Minibinder variants against a Streptomyces cold-shock protein

Target, a Streptomyces cold-shock protein: MATGTVKWFDAEKGFGLISPDDGGPDVYAHRSAVNTGGLGVFGENVRVDYHLIVGVRGPTAANITVVV

Starting binder: DVPFLREMLSRVEDAAPKAVSRGKGRGVQDFIKFVENLLKREKRDRPENAKRADALLKRVDALKKKVKKLVAEYEAAVASQ

The two are predicted to dock like this:
Amino acid sequence: MATGTVKWFDAEKGFGLISPDDGGPDVYAHRSAVNTGGLGVFGENVRVDYHLIVGVRGPTAANITVVV
Amino acid sequence: DVPFLREMLSRVEDAAPKAVSRGKGRGVQDFIKFVENLLKREKRDRPENAKRADALLKRVDALKKKVKKLVAEYEAAVASQ
């Protein structure tokens, strides 16, 4: 489980970046990975928990949960 | 994964003008760099994809120039207020 802050998010296209708290490289975020209940508040400067997946698509976030 | 990177590049190409006009040019530039870094890794690690990666990197370069111009226009407009 990783933590970070939404760095930028395009609400119309449903994609953006998370800036990890640990200073690692930016992580791709798609709205389909945002857990139910988080979509209404998801956007720039929102704090999140997520699962980091690093593979052929680079660093991506899964199971994104907004932290209140 | 060249098809995934092509799609990501297309998404930011489409989003960039509106996002920059709303003051989000920094975020757009960060996303472009994210895609660029992955394309360079793809080219280095999978030479069989180099031609396709280079074509996308040319689009990245064009997009960087376009966004730099859009950011400058945004900053000038804000400064004139």
């Amino acid at each position: 489980m990783a933590t970070g802050t939404v760095k930028w998010f395009d609400a119309e296209k449903g994609f953006g970046l998370i800036s990890p708290d640990d200073g690692g490289p930016d992580v791709y975020a798609h709205r389909s990975a945002v857990n139910t209940g988080g979509l209404g508040v998801f956007g720039e400067n929102v704090r999140v928990d997520y699962h980091l997946i690093v593979g052929v698509r680079g660093p991506t976030a899964a199971n994104i949960t907004v932290v209140v | 994964d060249v098809p995934f990177l092509r799609e990501m590049l297309s998404r930011v190409e489409d989003a960039a003008p509106k996002a920059v006009s709303r003051g989000k040019g920094r975020g757009v530039q960060d996303f472009i760099k994210f895609v660029e870094n992955l394309l360079k890794r793809e080219k280095r690690d999978r030479p069989e994809n180099a031609k396709r990666a280079d074509a996308l990197l040319k689009r990245v370069d064009a997009l960087k120039k376009k966004v730099k111009k859009l950011v400058a226009e945004y900053e000038a407009a804000v400064a004139s207020q």

All structures and binding outcomes here are computed, and none has been measured.

Round 1. Following four swaps in the binder, alanine 15 to isoleucine, valine 28 to glutamate, aspartate 30 to threonine and phenylalanine 31 to leucine, it is predicted to bind far less tightly than the incumbent, the starting design. In the incumbent, Ala15 touches target Phe15, Val28 touches target Trp8, and Asp30 forms a salt bridge with target Lys7. Binder Phe31 lies across target Trp8, Phe15, Gly16, Leu17 and Tyr28. The variant has no reliable pose. Shrinking Phe31 and adding charge beside an aromatic ring are plausible causes, but neither is isolated.

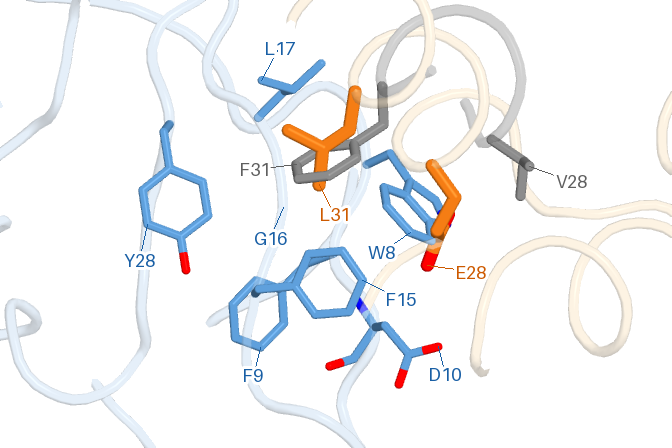
Phenylalanine 31 to leucine and valine 28 to glutamate, laid onto the earlier pose near target Trp8, Phe15 and Tyr28, with old side chains gray, new ones orange and target residues blue. The close-ups each come from a single predicted structure, whose polar contacts are dashed; the description keeps to bonds found in a majority of the models.

Round 2. The lysine 24 to glutamine variant binds more strongly than the incumbent in the prediction. Lys24, on the binder's second helix, forms a salt bridge with target Glu44, whereas Gln24 rests against target Trp8 and hydrogen bonds to it. Glutamine can accept a bond from the indole NH, which lysine cannot, and this may be worth more than an exposed charge pair. The swap is kept.

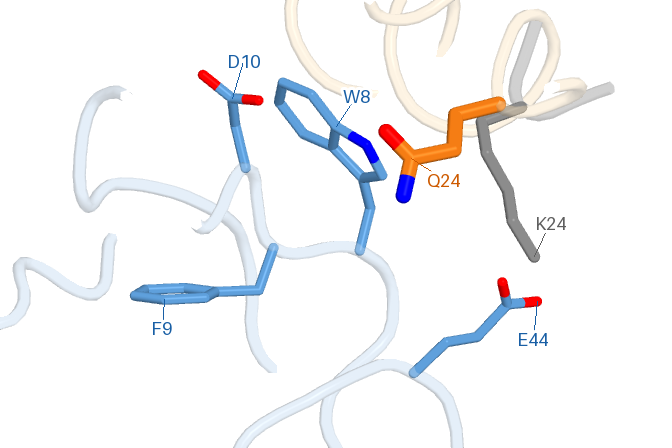
Lysine 24 to glutamine, with target Trp8 and Glu44.

Round 3. Glycine 27 to tryptophan with phenylalanine 34 to valine greatly weakens the predicted interaction. Binder Gly27 only grazes target Trp8, while Phe34 covers target Leu17, Asp26, Tyr28 and Pro59. No dependable pose emerges for the variant. Tryptophan may crowd the interface, or valine may be too short to cover that patch.

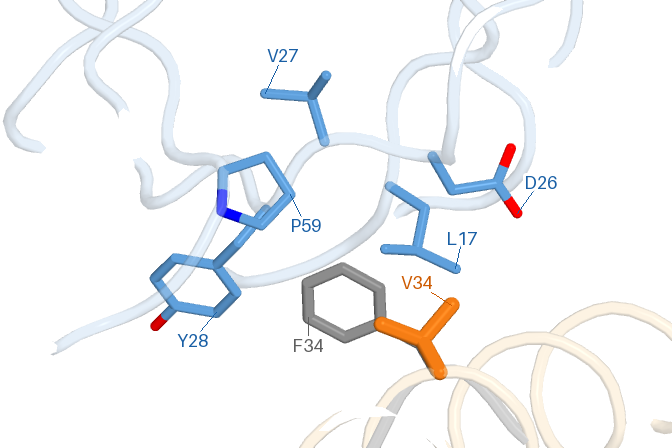
Phenylalanine 34 to valine, laid onto the earlier pose near target Leu17, Asp26, Tyr28 and Pro59.

Round 4. Against the incumbent, arginine 11 to asparagine with arginine 26 to lysine is predicted to win on binding. On the binder's first helix, Asn11 gives up the arginine's hydrogen bond to target Tyr28, retains target Phe15 and adds target Lys13. Binder position 26 has no lasting contact either way. Elsewhere, binder Asp14 settles against target Lys13 and Arg41 bonds to the backbone of target Gly55, while Asp1 loses a backbone bond to target Val56. Removing positive charge near that lysine may help, though the swaps are not separated. Both are kept.

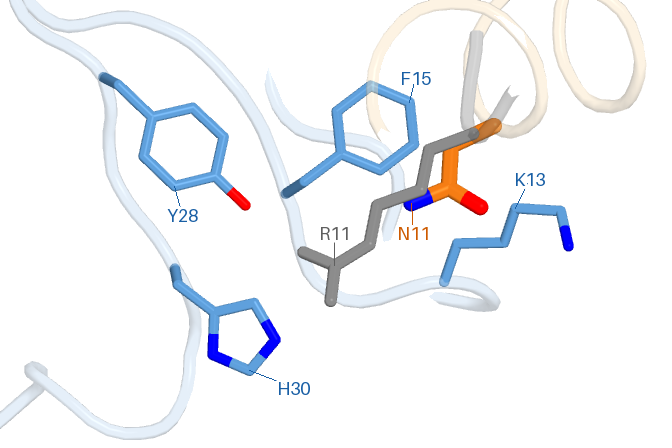
Arginine 11 to asparagine, with target Lys13, Phe15 and Tyr28.

Round 5. With aspartate 14 to serine and phenylalanine 34 to isoleucine, the binder is expected to hold the target far less tightly. Ser14 cannot sustain the salt bridge to target Lys13. Ile34 still meets target Leu17 and Asp26 but no longer reaches Tyr28 or Pro59, suggesting that a branched chain is a poor substitute for a broad ring. Either loss could contribute, and the incumbent stays.

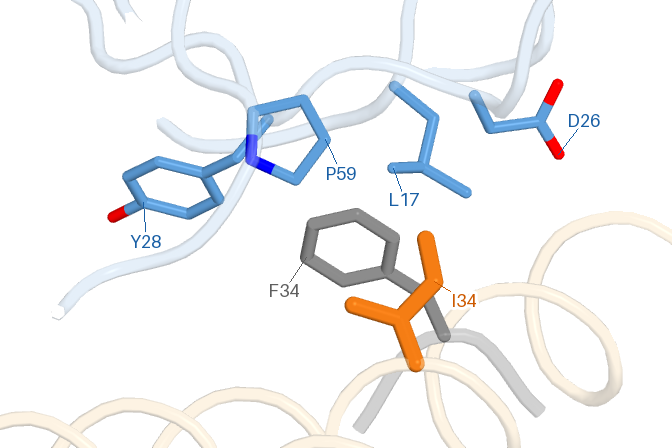
Phenylalanine 34 to isoleucine, with target Leu17, Asp26, Tyr28 and Pro59.

Round 6. The asparagine 11 to phenylalanine variant has much weaker computed binding than the incumbent. Binder Phe11 touches target Phe15 but loses Lys13. Binder Ala15 moves from target Phe15 to Trp8, and Val12 also meets that tryptophan. The bulky ring seems to displace the first helix, so an aromatic neighbor on the target does not guarantee room for another ring.

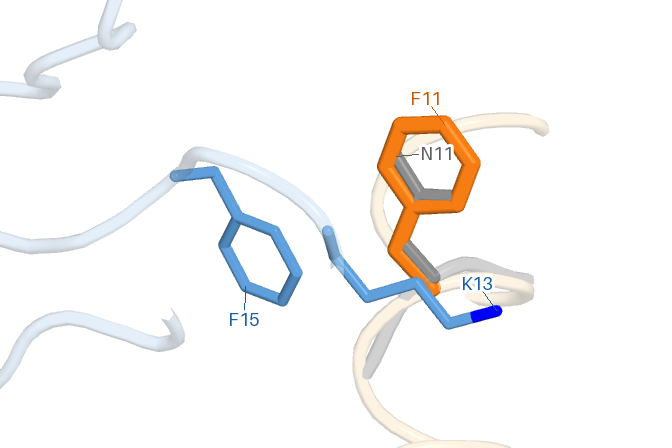
Asparagine 11 to phenylalanine, with target Lys13 and Phe15.

Round 7. Phenylalanine 34 to arginine sharply weakens the modelled interaction. Binder Arg34 retains target Tyr28 and hydrogen bonds to the backbone of target Arg57 and Pro59, but leaves Leu17 and Asp26. Binder Arg41 also loses its bond to target Gly55. This single swap suggests that new polar bonds do not repay the loss of a ring covering a largely nonpolar patch.

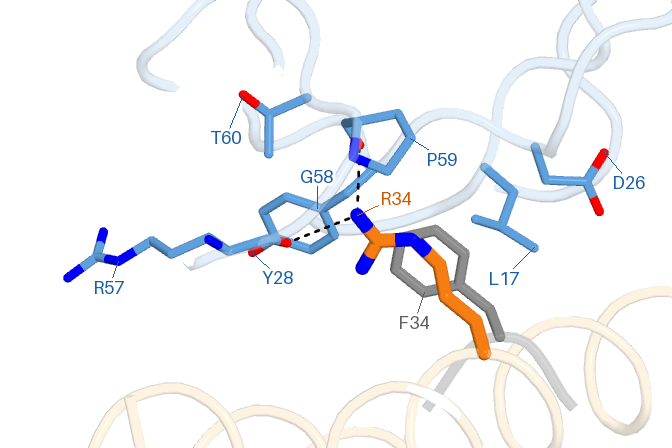
Phenylalanine 34 to arginine, with target Leu17, Tyr28, Arg57 and Pro59.

Round 8. Aspartate 30 to serine likely ties with the incumbent on predicted binding. Binder Ser30 stays against target Lys7 and replaces the salt bridge with a hydrogen bond. A small polar side chain appears sufficient here. The incumbent retains Asp30.

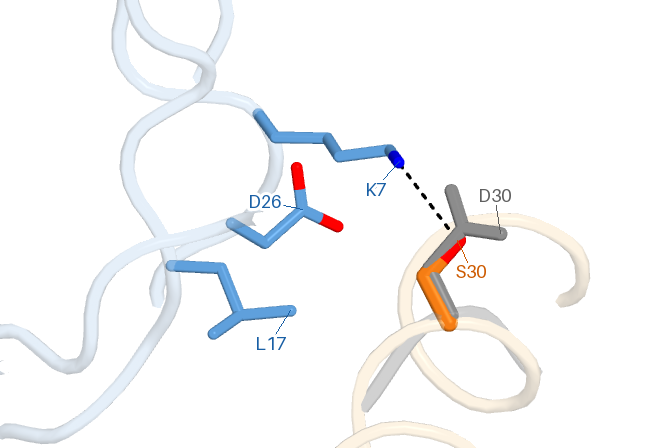
Aspartate 30 to serine, with target Lys7, Leu17 and Asp26.

Round 9. Following phenylalanine 31 to leucine and arginine 41 to tyrosine, the binder is predicted to bind far less tightly. Leu31 keeps target Trp8, Phe15 and Leu17 but loses Gly16 and Tyr28. Binder Tyr41 drops the bond to target Gly55 and finds no stable partner. Leucine probably fills the aromatic patch less completely, although its effect cannot be separated from the tyrosine's.

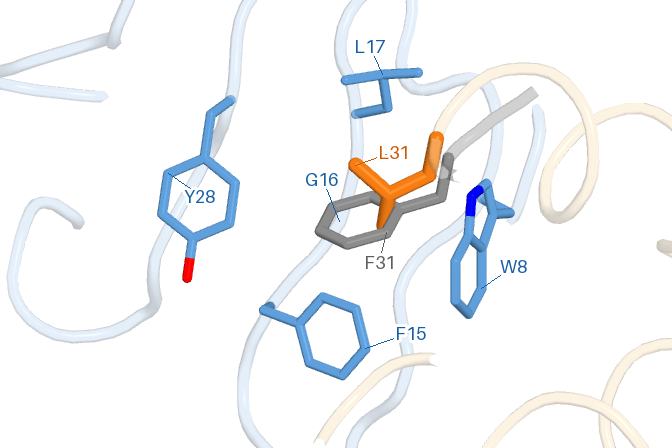
Phenylalanine 31 to leucine, with target Trp8, Phe15, Gly16, Leu17 and Tyr28.

Round 10. The glutamate 75 to arginine variant binds about as strongly as the incumbent in the model. Neither side chain, on the binder's third helix, holds a contact with the target, which is consistent with the charge reversal mattering little. Binder Asp1 regains its backbone bond to target Val56 without evident benefit. The swap is not kept.

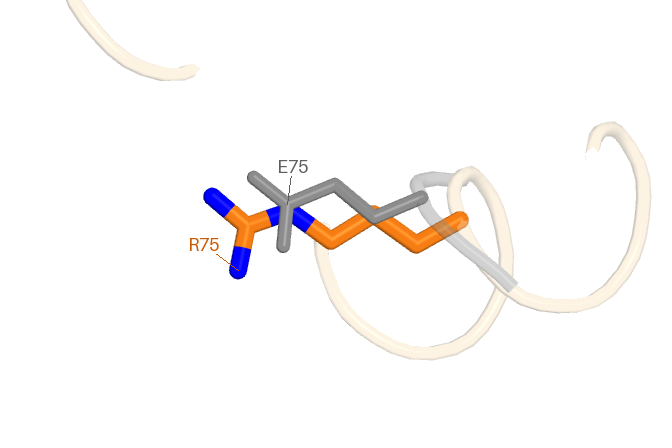
Glutamate 75 to arginine, with no target residue near enough to draw.

Round 11. Arginine 41 to threonine leaves the predicted interaction essentially unchanged. Binder Thr41 loses the bond to the backbone of target Gly55, while Asp1 again bonds to target Val56. The arginine's bond therefore seems dispensable, and its loss alone is unlikely to explain round 9. The incumbent stays.

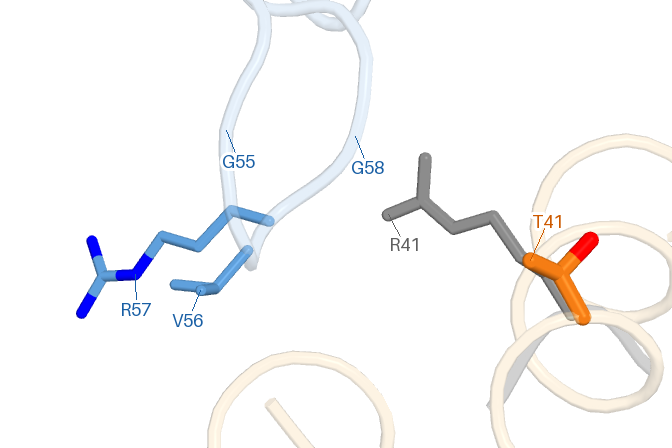
Arginine 41 to threonine, with target Gly55, Val56 and Arg57.

Round 12. Against the incumbent, glutamine 24 to leucine with arginine 41 to tyrosine is predicted to lose heavily on binding. Binder Leu24 still touches target Trp8 but cannot hydrogen bond to it, and Tyr41 again lacks a partner. Since threonine is tolerated at position 41, the missing bond to the tryptophan is a reasonable suspect, though tyrosine may carry its own penalty.

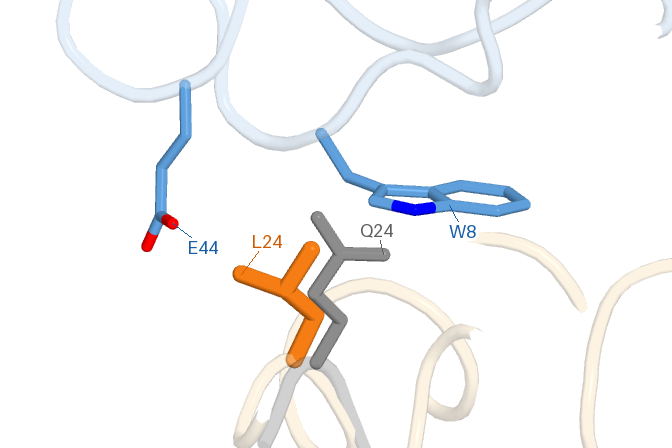
Glutamine 24 to leucine, with target Trp8 and Glu44.

Round 13. With phenylalanine 4 to leucine, aspartate 14 to lysine, valine 28 to alanine and phenylalanine 31 to methionine, the binder is expected to bind less tightly. Leu4 trades target Tyr28 for Val56, Lys14 puts a like charge beside target Lys13, and Ala28 scarcely reaches target Trp8. Binder Met31 keeps the ring's partners except target Gly16. Binder Asp1 loses its salt bridge to target Arg57, while Lys18 gains one to target Asp10. Thinner packing and repulsion may both contribute, and none of the swaps is kept.

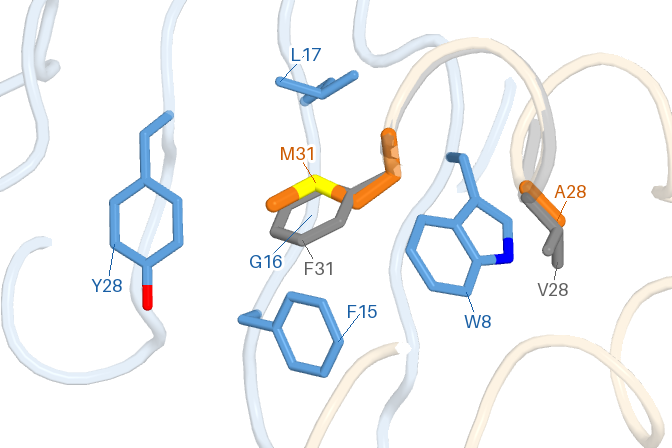
Phenylalanine 31 to methionine and valine 28 to alanine, with target Trp8, Phe15 and Tyr28.

Round 14. The variant with aspartate 1 to asparagine, phenylalanine 4 to leucine, glycine 27 to phenylalanine and aspartate 30 to asparagine binds far more weakly in the prediction. Binder Asn1 and Leu4 touch only target Val56, giving up the salt bridge to Arg57 and the ring's contacts with Tyr28 and Arg57. Binder Phe27 meets target Lys7 and Trp8, while Asn30 leaves that lysine. The added ring does not appear to offset these losses, and no single cause is established.

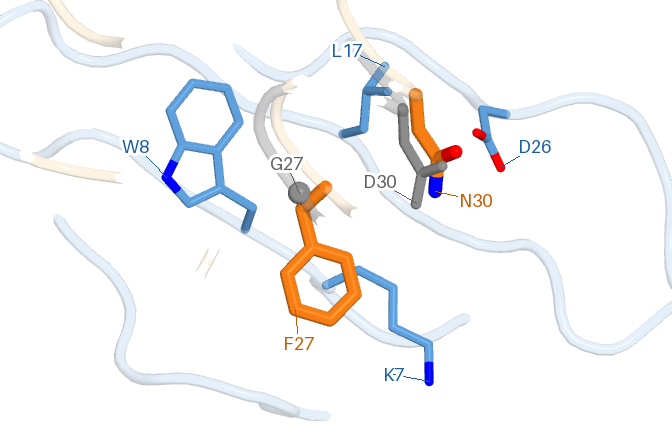
Aspartate 30 to asparagine and glycine 27 to phenylalanine, with target Lys7, Trp8, Leu17 and Asp26.

Round 15. Together, glutamine 24 to glutamate, aspartate 30 to serine, leucine 39 to isoleucine and alanine 77 to lysine strengthen the predicted interaction. Binder Glu24 preserves the contact and hydrogen bond with target Trp8, and Ser30 stays against target Lys7 without a salt bridge. Binder positions 39 and 77 have no lasting target contact, but Arg22 gains a salt bridge to target Asp10. That bridge, or a charged acceptor for the indole, could explain the gain. Ser30 alone ties in round 8, and the other swaps are not isolated. All four are kept.

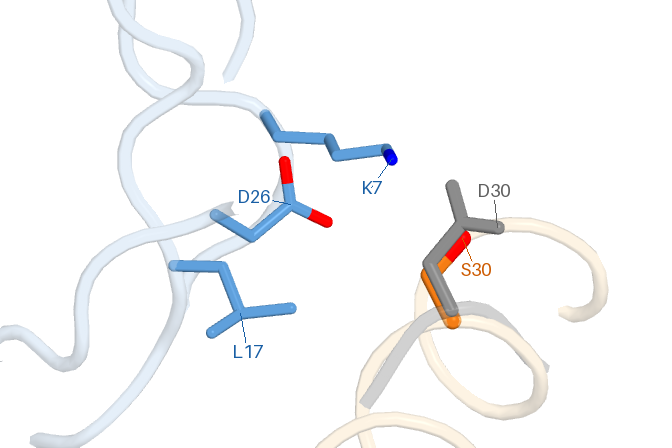
Aspartate 30 to serine, with target Lys7, Leu17 and Asp26.

Round 16. Glutamate 24 to phenylalanine with valine 28 to isoleucine is predicted to lose to the incumbent by a wide margin. Both new side chains touch target Trp8, and Phe24 also reaches target Glu44, but the hydrogen bond disappears. So do binder Arg22's salt bridge and Val12's contact with target Phe15. As in round 12, the result suggests that position 24 needs an acceptor, though the extra bulk of Ile28 may also matter.

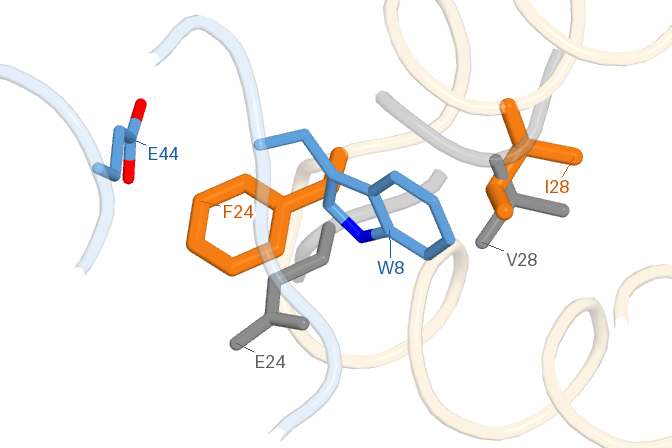
Glutamate 24 to phenylalanine and valine 28 to isoleucine, with target Trp8 and Glu44.

Round 17. Following lysine 18 to glutamate, the binder is predicted to bind about as tightly as the incumbent. Its salt bridge with target Glu12 becomes a close pairing of like charges. The contacts do not explain the tie, though water may screen charges at this target loop. Lys18 is retained.

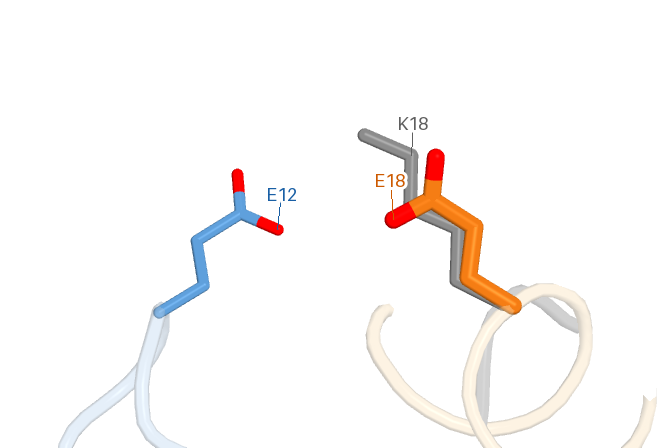
Lysine 18 to glutamate, with target Glu12.

Round 18. The variant with methionine 8 to isoleucine, serine 30 to aspartate, phenylalanine 34 to tryptophan and arginine 41 to asparagine has weaker computed binding than the incumbent. Binder Ile8 keeps target Tyr28, Asp30 restores the salt bridge to target Lys7, and Trp34 retains the phenylalanine's partners while bonding to the backbone of target Asp26. Binder Asn41 loses backbone bonds to target Gly55 and Val56. Given the tie in round 11, these contacts do not readily explain the decline. The incumbent stays.

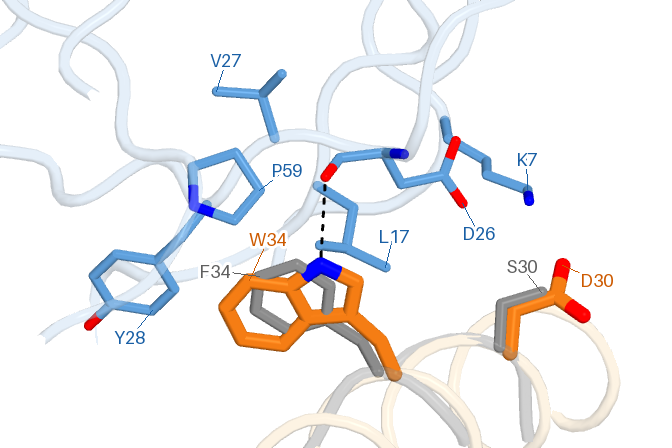
Phenylalanine 34 to tryptophan and serine 30 to aspartate, with target Lys7, Asp26, Tyr28 and Pro59.

The best design is that of round 15, which has a confidently modelled interface and is predicted to bind far better than the start. It carries Asn11, Glu24, Lys26, Ser30, Ile39 and Lys77.

Final binder: DVPFLREMLSNVEDAAPKAVSRGEGKGVQSFIKFVENLIKREKRDRPENAKRADALLKRVDALKKKVKKLVAEYEAKVASQ

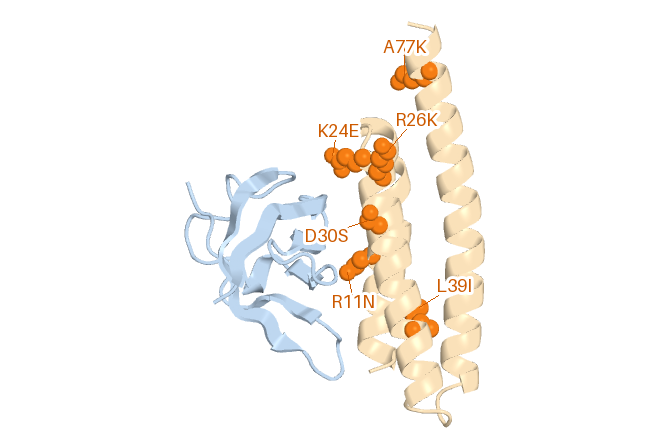
The final complex, with the target pale blue, the binder pale orange and side chains that differ from the start as orange spheres.

The predictions favor a binder that covers the target's aromatic strand face with two phenylalanines: Phe31 over target Trp8, Phe15 and Tyr28, and Phe34 over target Leu17, Tyr28 and Pro59. Every variant replacing either fares worse, although only arginine at 34 is tested alone. Binder Phe4, Met8, Val12, Ala15 and Val28 complete the nonpolar contact. The predictions also favor a hydrogen-bond acceptor, glutamine or glutamate, at binder position 24 beside target Trp8, and a compact polar residue at 11. Aspartate or serine suits position 30.

Binder Asp1 and Asp14, paired with target Arg57 and Lys13, are prudent to keep, though neither is tested alone, while the contacts of binder Lys18 and Arg41 appear optional. The changes to avoid are a bulky ring at binder position 11, arginine at 34 and, on evidence from combined swaps, smaller side chains at 31 or 34, nonpolar ones at 24, large rings at 27 and tyrosine at 41.